Researcher: This site sets an awkward chemical problem. Acidic and basic side chains sit close together around an exposed aromatic ring, and beside them runs a loop rich in proline and sulfur-containing residues. A binder has to satisfy the charges and still cover the greasy parts. The target is an acyl-CoA thioester hydrolase of the YbgC/YbaW family from Akkermansia, and the binder is a nanobody.

Target sequence: MNENYPCMPFVRTRQVAFHDTDASGVAHFTRLLCLVEEVEHEYLRSRGLEVLSPDCGWPRVHVEVDYSSSAGLGDWLSIELSLGHVGTSSLEWKFAVFHSERPVMQGRYVVVRVGRGGKPQAISEAEKECLISGFSKEGNACK

Starting nanobody: EVQLVESGGGLVQAGGSLRLSCVASGITISGLTLAWYRQPPGNERDWVATIKNGKTDYADSVKGRFTVSRDNAKNTLYLQMNSLEPEDTATYYCWDFQNLIWGQGTLVTVSS

Computed backbone of the complex, before any changes:
Amino acid sequence: MNENYPCMPFVRTRQVAFHDTDASGVAHFTRLLCLVEEVEHEYLRSRGLEVLSPDCGWPRVHVEVDYSSSAGLGDWLSIELSLGHVGTSSLEWKFAVFHSERPVMQGRYVVVRVGRGGKPQAISEAEKECLISGFSKEGNACK
Amino acid sequence: EVQLVESGGGLVQAGGSLRLSCVASGITISGLTLAWYRQPPGNERDWVATIKNGKTDYADSVKGRFTVSRDNAKNTLYLQMNSLEPEDTATYYCWDFQNLIWGQGTLVTVSS
Repeated sequence: MNENYPCMPFVRTRQVAFHDTDASGVAHFTRLLCLVEEVEHEYLRSRGLEVLSPDCGWPRVHVEVDYSSSAGLGDWLSIELSLGHVGTSSLEWKFAVFHSERPVMQGRYVVVRVGRGGKPQAISEAEKECLISGFSKEGNACK
Repeated sequence: EVQLVESGGGLVQAGGSLRLSCVASGITISGLTLAWYRQPPGNERDWVATIKNGKTDYADSVKGRFTVSRDNAKNTLYLQMNSLEPEDTATYYCWDFQNLIWGQGTLVTVSS
């Protein structure tokens, strides 16, 4: 089943704003990571999953980034997000950021599912299916 | 398991042409964002070309001389290299931005 359906990234666009740039007019790498986070949050909401509530959070516990080229004020960036390893209470997110077809940065980060009080909480099988199916060719609604 | 395997490298005279292939297995390349990178001897890996949603872009040093393409039926990414120069000597790698996977590389040597 999985081998018969290509893995399609979740793709969004963002424009580099003035507040994203340093004095040279180049987007700061931490601001680019914030844009990736916004795309992750859009994905979660599109699948009917919570981004943050008293009973749900996704703190980052690991980040790896390779920086390939710069982006400047006003550049439109394409942000590709893909799901990697799905653990009992963790998710690996893979991302790539482009200006047109030129790579700007790429990498991965791991988030941990937490519940009330910030304690680790297992991701349910229904939630895992919801997360995974959104990267199929057409994706299914989970609401 | 997902693998990318490059081939087509070799020794070529300056001004010559060469076509590299990157065959994917364990994944269908249709719709993926894929790239060629190269690592000159003693240097870091440099971006060469990307194919994304049917569109392509190239590093300035190769623009007009190199063409990236894909054949979905053969599950293969190509790099056509024309007007080769000694500075193009490098190990060429195929890269998959979604799965974060490198191929093993194929060596291209351009002699003067």

Modeller: Structures and binding effects alike are calculated here; none of them has been measured. Numbering simply runs along each chain, not by an antibody scheme. In the starting model, binder K52 pairs with target E80, binder F97 lies against target A96, F98, P103 and Q106, and binder L100 covers target K94, G107 and R108.

Researcher: Take K55N in CDR2 with Q98N in CDR3. K55 lies against target E101, and Q98 against target P9. What does the pair do?

Modeller: Predicted binding is stronger, so both mutations enter the parent sequence. N55 still rests on E101. N98 keeps P9 and adds a hydrogen bond to E80 and a backbone one to S82. The shorter amide probably suits this spot, though the pair is not separated here.

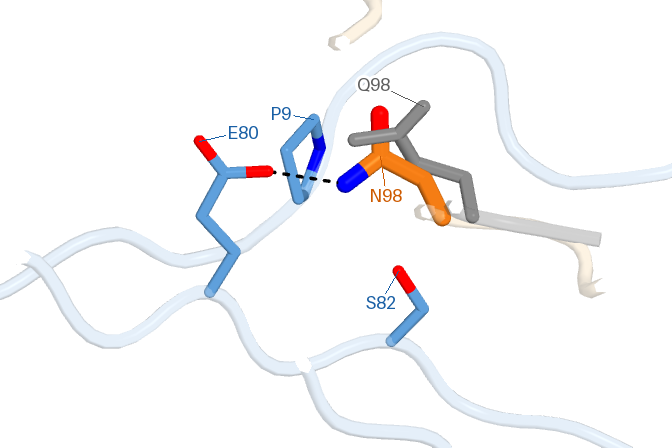
Close-up of Q98N, old side chain gray, new one orange, and target residues P9, E80 and S82 blue. In every panel, a dashed line is a polar contact in that particular model; a bond that most other predictions lack is treated as absent in the text.

Researcher: Next, K52T in CDR2. K52 hydrogen-bonds to target S78, forms a salt bridge with E80 and also touches E101.

Modeller: The calculation strongly disfavors it, and the parent sequence stands. The model finds no pose it can trust, so there are no new contacts to read. The likely reason is charge: threonine is neutral and cannot replace lysine's salt bridge to an acid.

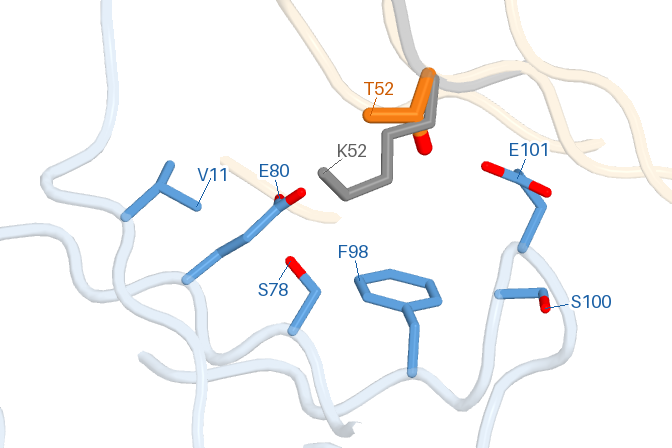
Close-up of K52T laid onto the earlier design's pose, with target residues V11, S78, E80, F98, S100 and E101.

Researcher: Now three together: T28I in CDR1, T56V in CDR2 and N99K in CDR3. T28 has no lasting contact, T56 only grazes target E101, and N99 makes a backbone hydrogen bond to target K94.

Modeller: Predicted affinity falls sharply, and none of the three is kept. Again the modelled pose is unreliable. N99K puts a positive charge near K94, which is a plausible source of repulsion, but the variant cannot say which mutation does the harm.

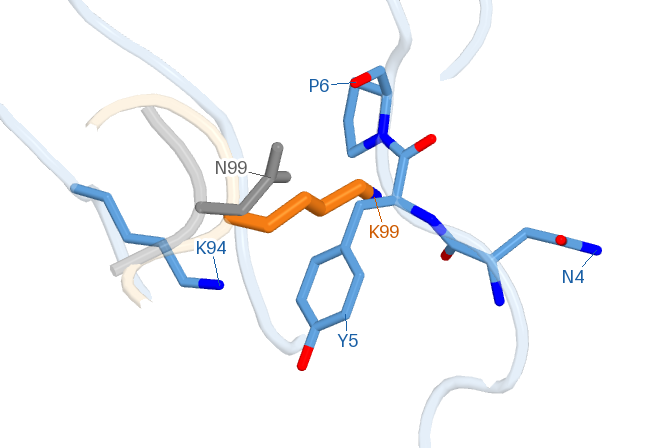
Close-up of N99K laid onto the earlier design's pose, with target residues N4, Y5, P6 and K94.

Researcher: L100D in CDR3 looks interesting. L100 lies against target K94 and R108, both basic, and aspartate is acidic.

Modeller: Even so, predicted binding is far weaker, and L100 stays. No dependable pose emerges. Opposite charge evidently isn't enough in the calculation; losing leucine's nonpolar bulk may be what costs.

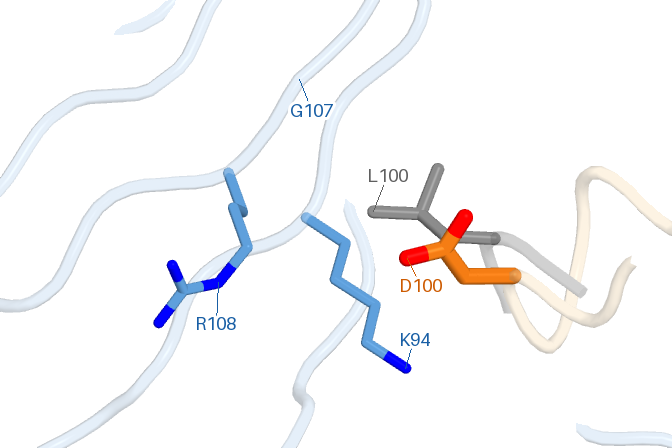
Close-up of L100D, with target residues K94, G107 and R108.

Researcher: What about G26N in CDR1 with T50K in CDR2? G26 just brushes target N4. T50 packs against target E101 and hydrogen-bonds to its backbone.

Modeller: This variant is heavily disfavored by the calculation, so the parent sequence is unchanged. The pose can't be trusted. Lysine could in principle attract E101, but it is much larger than threonine, and crowding is one possible explanation. G26N may contribute too.

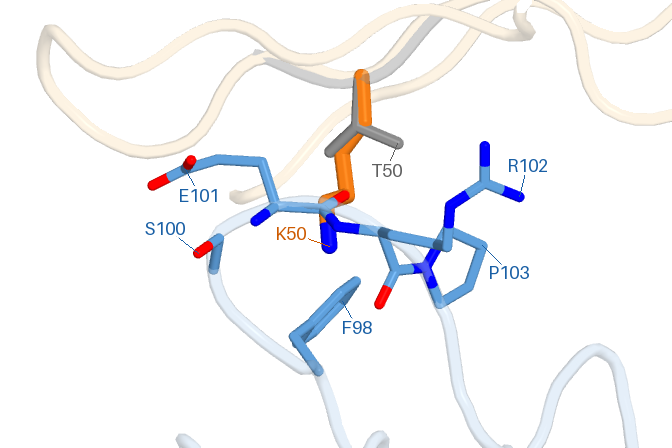
Close-up of T50K laid onto the earlier design's pose, with target residues F98, S100, E101, R102 and P103.

Researcher: Then T50P alone, at the same contact with E101?

Modeller: A large drop in predicted affinity, and T50 remains. The model offers no confident placement here either. Proline's side chain has no hydroxyl, so it cannot make threonine's hydrogen bond to the E101 backbone. That probably matters.

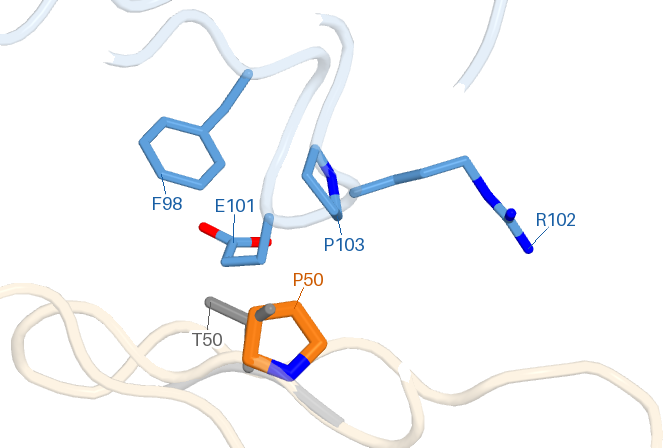
Close-up of T50P laid onto the earlier design's pose, with target residues F98, E101, R102 and P103.

Researcher: Another triple: T28R and T33K in CDR1, L100T in CDR3. T28 is still without a steady contact, T33 hydrogen-bonds to target E80 and packs on target F98, and L100 covers K94 and R108.

Modeller: Predicted binding is much weaker, and all three are dropped. No reliable contacts come out of the model. L100T swaps a nonpolar side chain for a smaller, polar one, which may hurt as L100D does, but the shares of T28R and T33K stay unknown.

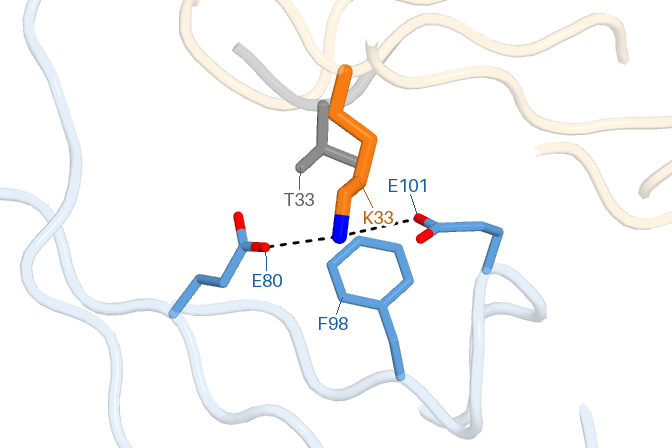
Close-up of T33K, with target residues E80, F98 and E101.

Researcher: And T50I, K52S and L100Q together? They replace the E101 contact, the salt bridge to E80 and the cover over K94 and R108.

Modeller: The calculation disfavors the set by a wide margin; the parent sequence holds. The pose is again uncertain. K52S removes the positive charge, as K52T does, so it is a reasonable suspect, but the three cannot be untangled.

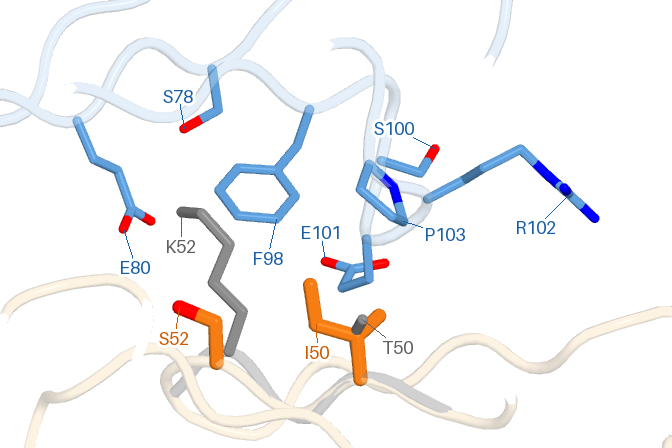
Close-up of K52S and T50I laid onto the earlier design's pose, with target residues S78, E80, F98, S100, E101, R102 and P103.

Researcher: Try G31N in CDR1 with N98Q. G31 barely meets target M8 and P9, while N98 holds P9, E80 and S82.

Modeller: Predicted affinity falls, plainly but not drastically, and neither mutation is carried forward. This time the contacts are readable. N31 packs on M8, and Q98 reaches C7, packing there and on P9 and hydrogen-bonding to the C7 backbone. It gives up E80 and S82, perhaps a poor trade. Binder K63 also comes near target R102, like charge facing like.

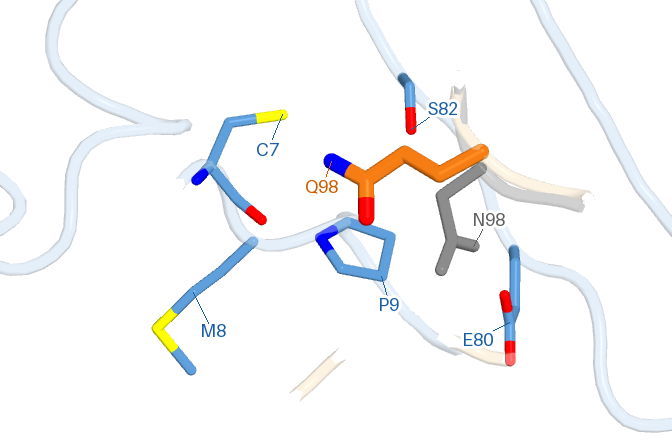
Close-up of N98Q, with target residues C7, M8, P9, E80 and S82.

Researcher: F97L in CDR3 keeps a nonpolar side chain where F97 packs on target A96, F98, P103 and Q106.

Modeller: Predicted binding is far weaker all the same, and F97 stays. There is no trustworthy pose to inspect. Leucine is greasy but has no aromatic ring, and the ring's flat surface is probably what it fails to replace.

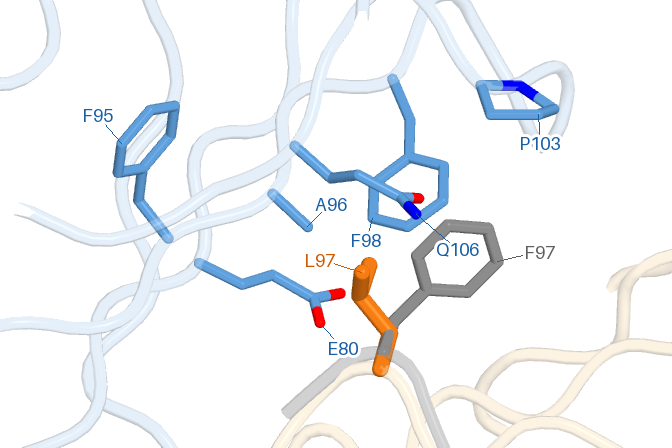
Close-up of F97L, with target residues E80, F95, A96, F98, P103 and Q106, laid onto the earlier design's pose.

Researcher: N98L, then. It removes the polar group that bonds to E80.

Modeller: The calculation favors it, so L98 joins the parent sequence. L98 packs along P6, C7, M8 and P9 and keeps the backbone hydrogen bond to S82, though the one to E80 is gone. Nonpolar contact with the loop plausibly compensates. Elsewhere, binder L32 now meets M8 and N55 hydrogen-bonds to E101, while K63 again sits near R102.

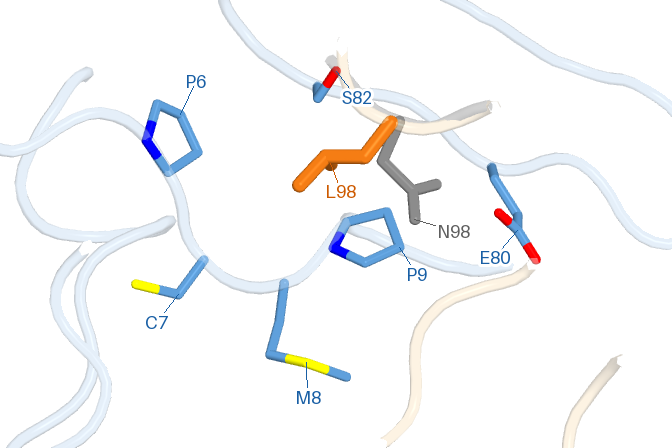
Close-up of N98L, with target residues P6, C7, M8, P9, E80 and S82.

Researcher: Now I27L and G31M in CDR1, with L98N restoring asparagine. I27 grazes target C142, G31 grazes M8, and L98 covers the loop.

Modeller: Predicted affinity rises again, and all three mutations are adopted. M31 packs on M8, N98 regains E80 and P9, and L27 only skims Y5 and P6. Some contacts disappear: L32 to M8, N55's hydrogen bond to E101, L100 to G107, and the backbone bond to S82. One reading is that M31 supplies nonpolar cover while N98 serves the acid, but the gain belongs to the set.

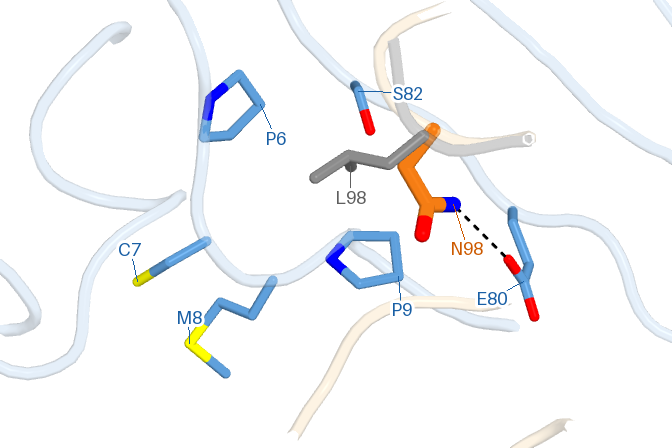
Close-up of L98N, with target residues P6, C7, M8, P9, E80 and S82.

Researcher: M31N with L100D? M31 packs on M8, and L100 on K94.

Modeller: Strongly disfavored by the calculation, so both old residues remain. The model gives no firm pose. L100D is just as damaging by itself in the earlier background, so it may account for the fall; M31N's part is unclear.

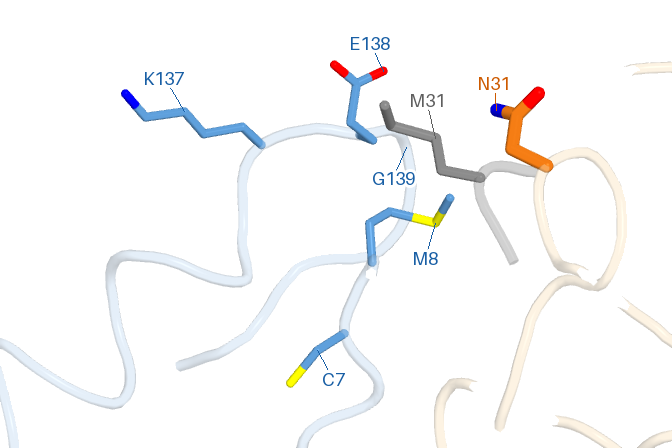
Close-up of M31N, with target residues C7, M8, K137, E138 and G139.

Researcher: L32N in CDR1 with F97Y? L32 rests on C7, and F97 on A96, F98, P103 and Q106. Tyrosine at least keeps the ring.

Modeller: Predicted binding weakens greatly, and the parent sequence is untouched. No pose is reliable. Both mutations add polarity where the old side chains make nonpolar contacts, a likely cost, but which one matters more is open.

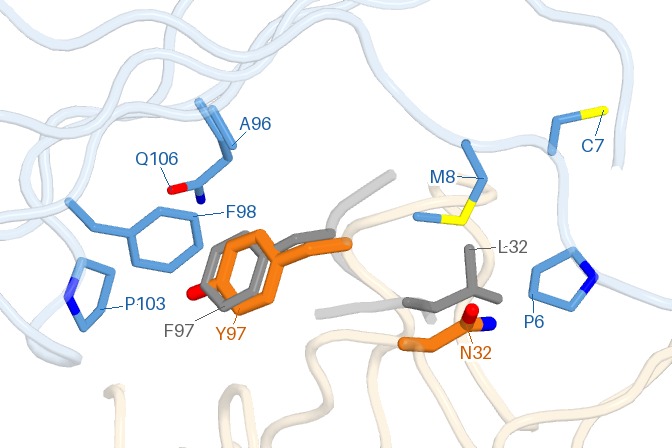
Close-up of F97Y and L32N, with target residues P6, C7, M8, A96, F98, P103 and Q106.

Researcher: And M31G with N98Q? M31 packs on M8; N98 packs on P9 and hydrogen-bonds to E80.

Modeller: Predicted affinity drops steeply, and neither is accepted. G31 scarcely reaches M8. Q98 packs on M8, P9 and S82 and hydrogen-bonds to the C7 backbone, but loses E80. Binder V2 and N99 also let go of target Y5. Glycine has no side chain to cover M8, which probably contributes.

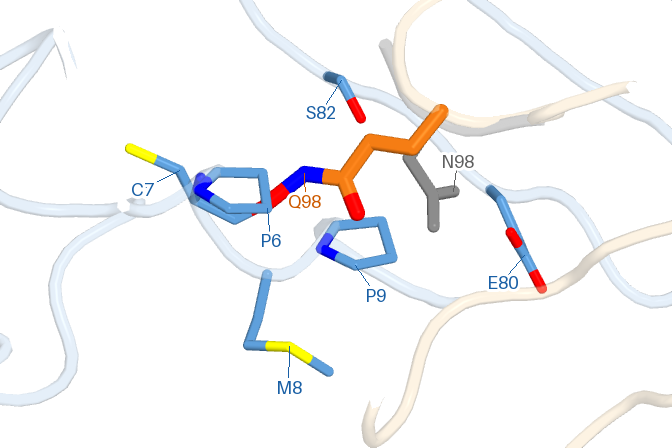
Close-up of N98Q, with target residues P6, C7, M8, P9, E80 and S82.

Researcher: Which sequence is the overall best?

Modeller: The parent sequence from the I27L, G31M and L98N variant. Against the starting nanobody it carries I27L, G31M, K55N and Q98N, and its predicted binding is far stronger.

Best design: EVQLVESGGGLVQAGGSLRLSCVASGLTISMLTLAWYRQPPGNERDWVATIKNGNTDYADSVKGRFTVSRDNAKNTLYLQMNSLEPEDTATYYCWDFNNLIWGQGTLVTVSS

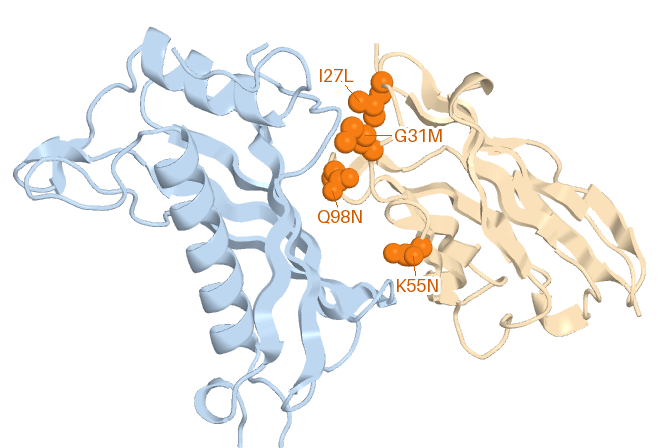
The whole final complex, target pale blue and binder pale orange, with the side chains that differ from the start as orange spheres.

Researcher: So what does this target want from a binder?

Modeller: The predictions favor a positive charge at position 52, facing E80; neutral T52 fails alone, and S52 fails in company. They favor an aromatic ring without added polarity at 97, against F98 and P103, though the tyrosine result is shared with L32N. At 100 they favor nonpolar bulk over K94: aspartate fails alone, and threonine and glutamine fail within sets. At 50, compact threonine beside E101 outperforms proline, and lysine and isoleucine do no better in combinations.

Researcher: And along the loop?

Modeller: Position 98 depends on its surroundings. Asparagine reaches E80, leucine covers the loop, and each is favored in some background, whereas both variants that bring in glutamine there are disfavored. Methionine at 31 looks useful against M8, but only as part of a set. The things to avoid are losing the charge at 52, putting polar groups in place of L100, and trusting charge attraction alone to rescue a poor fit.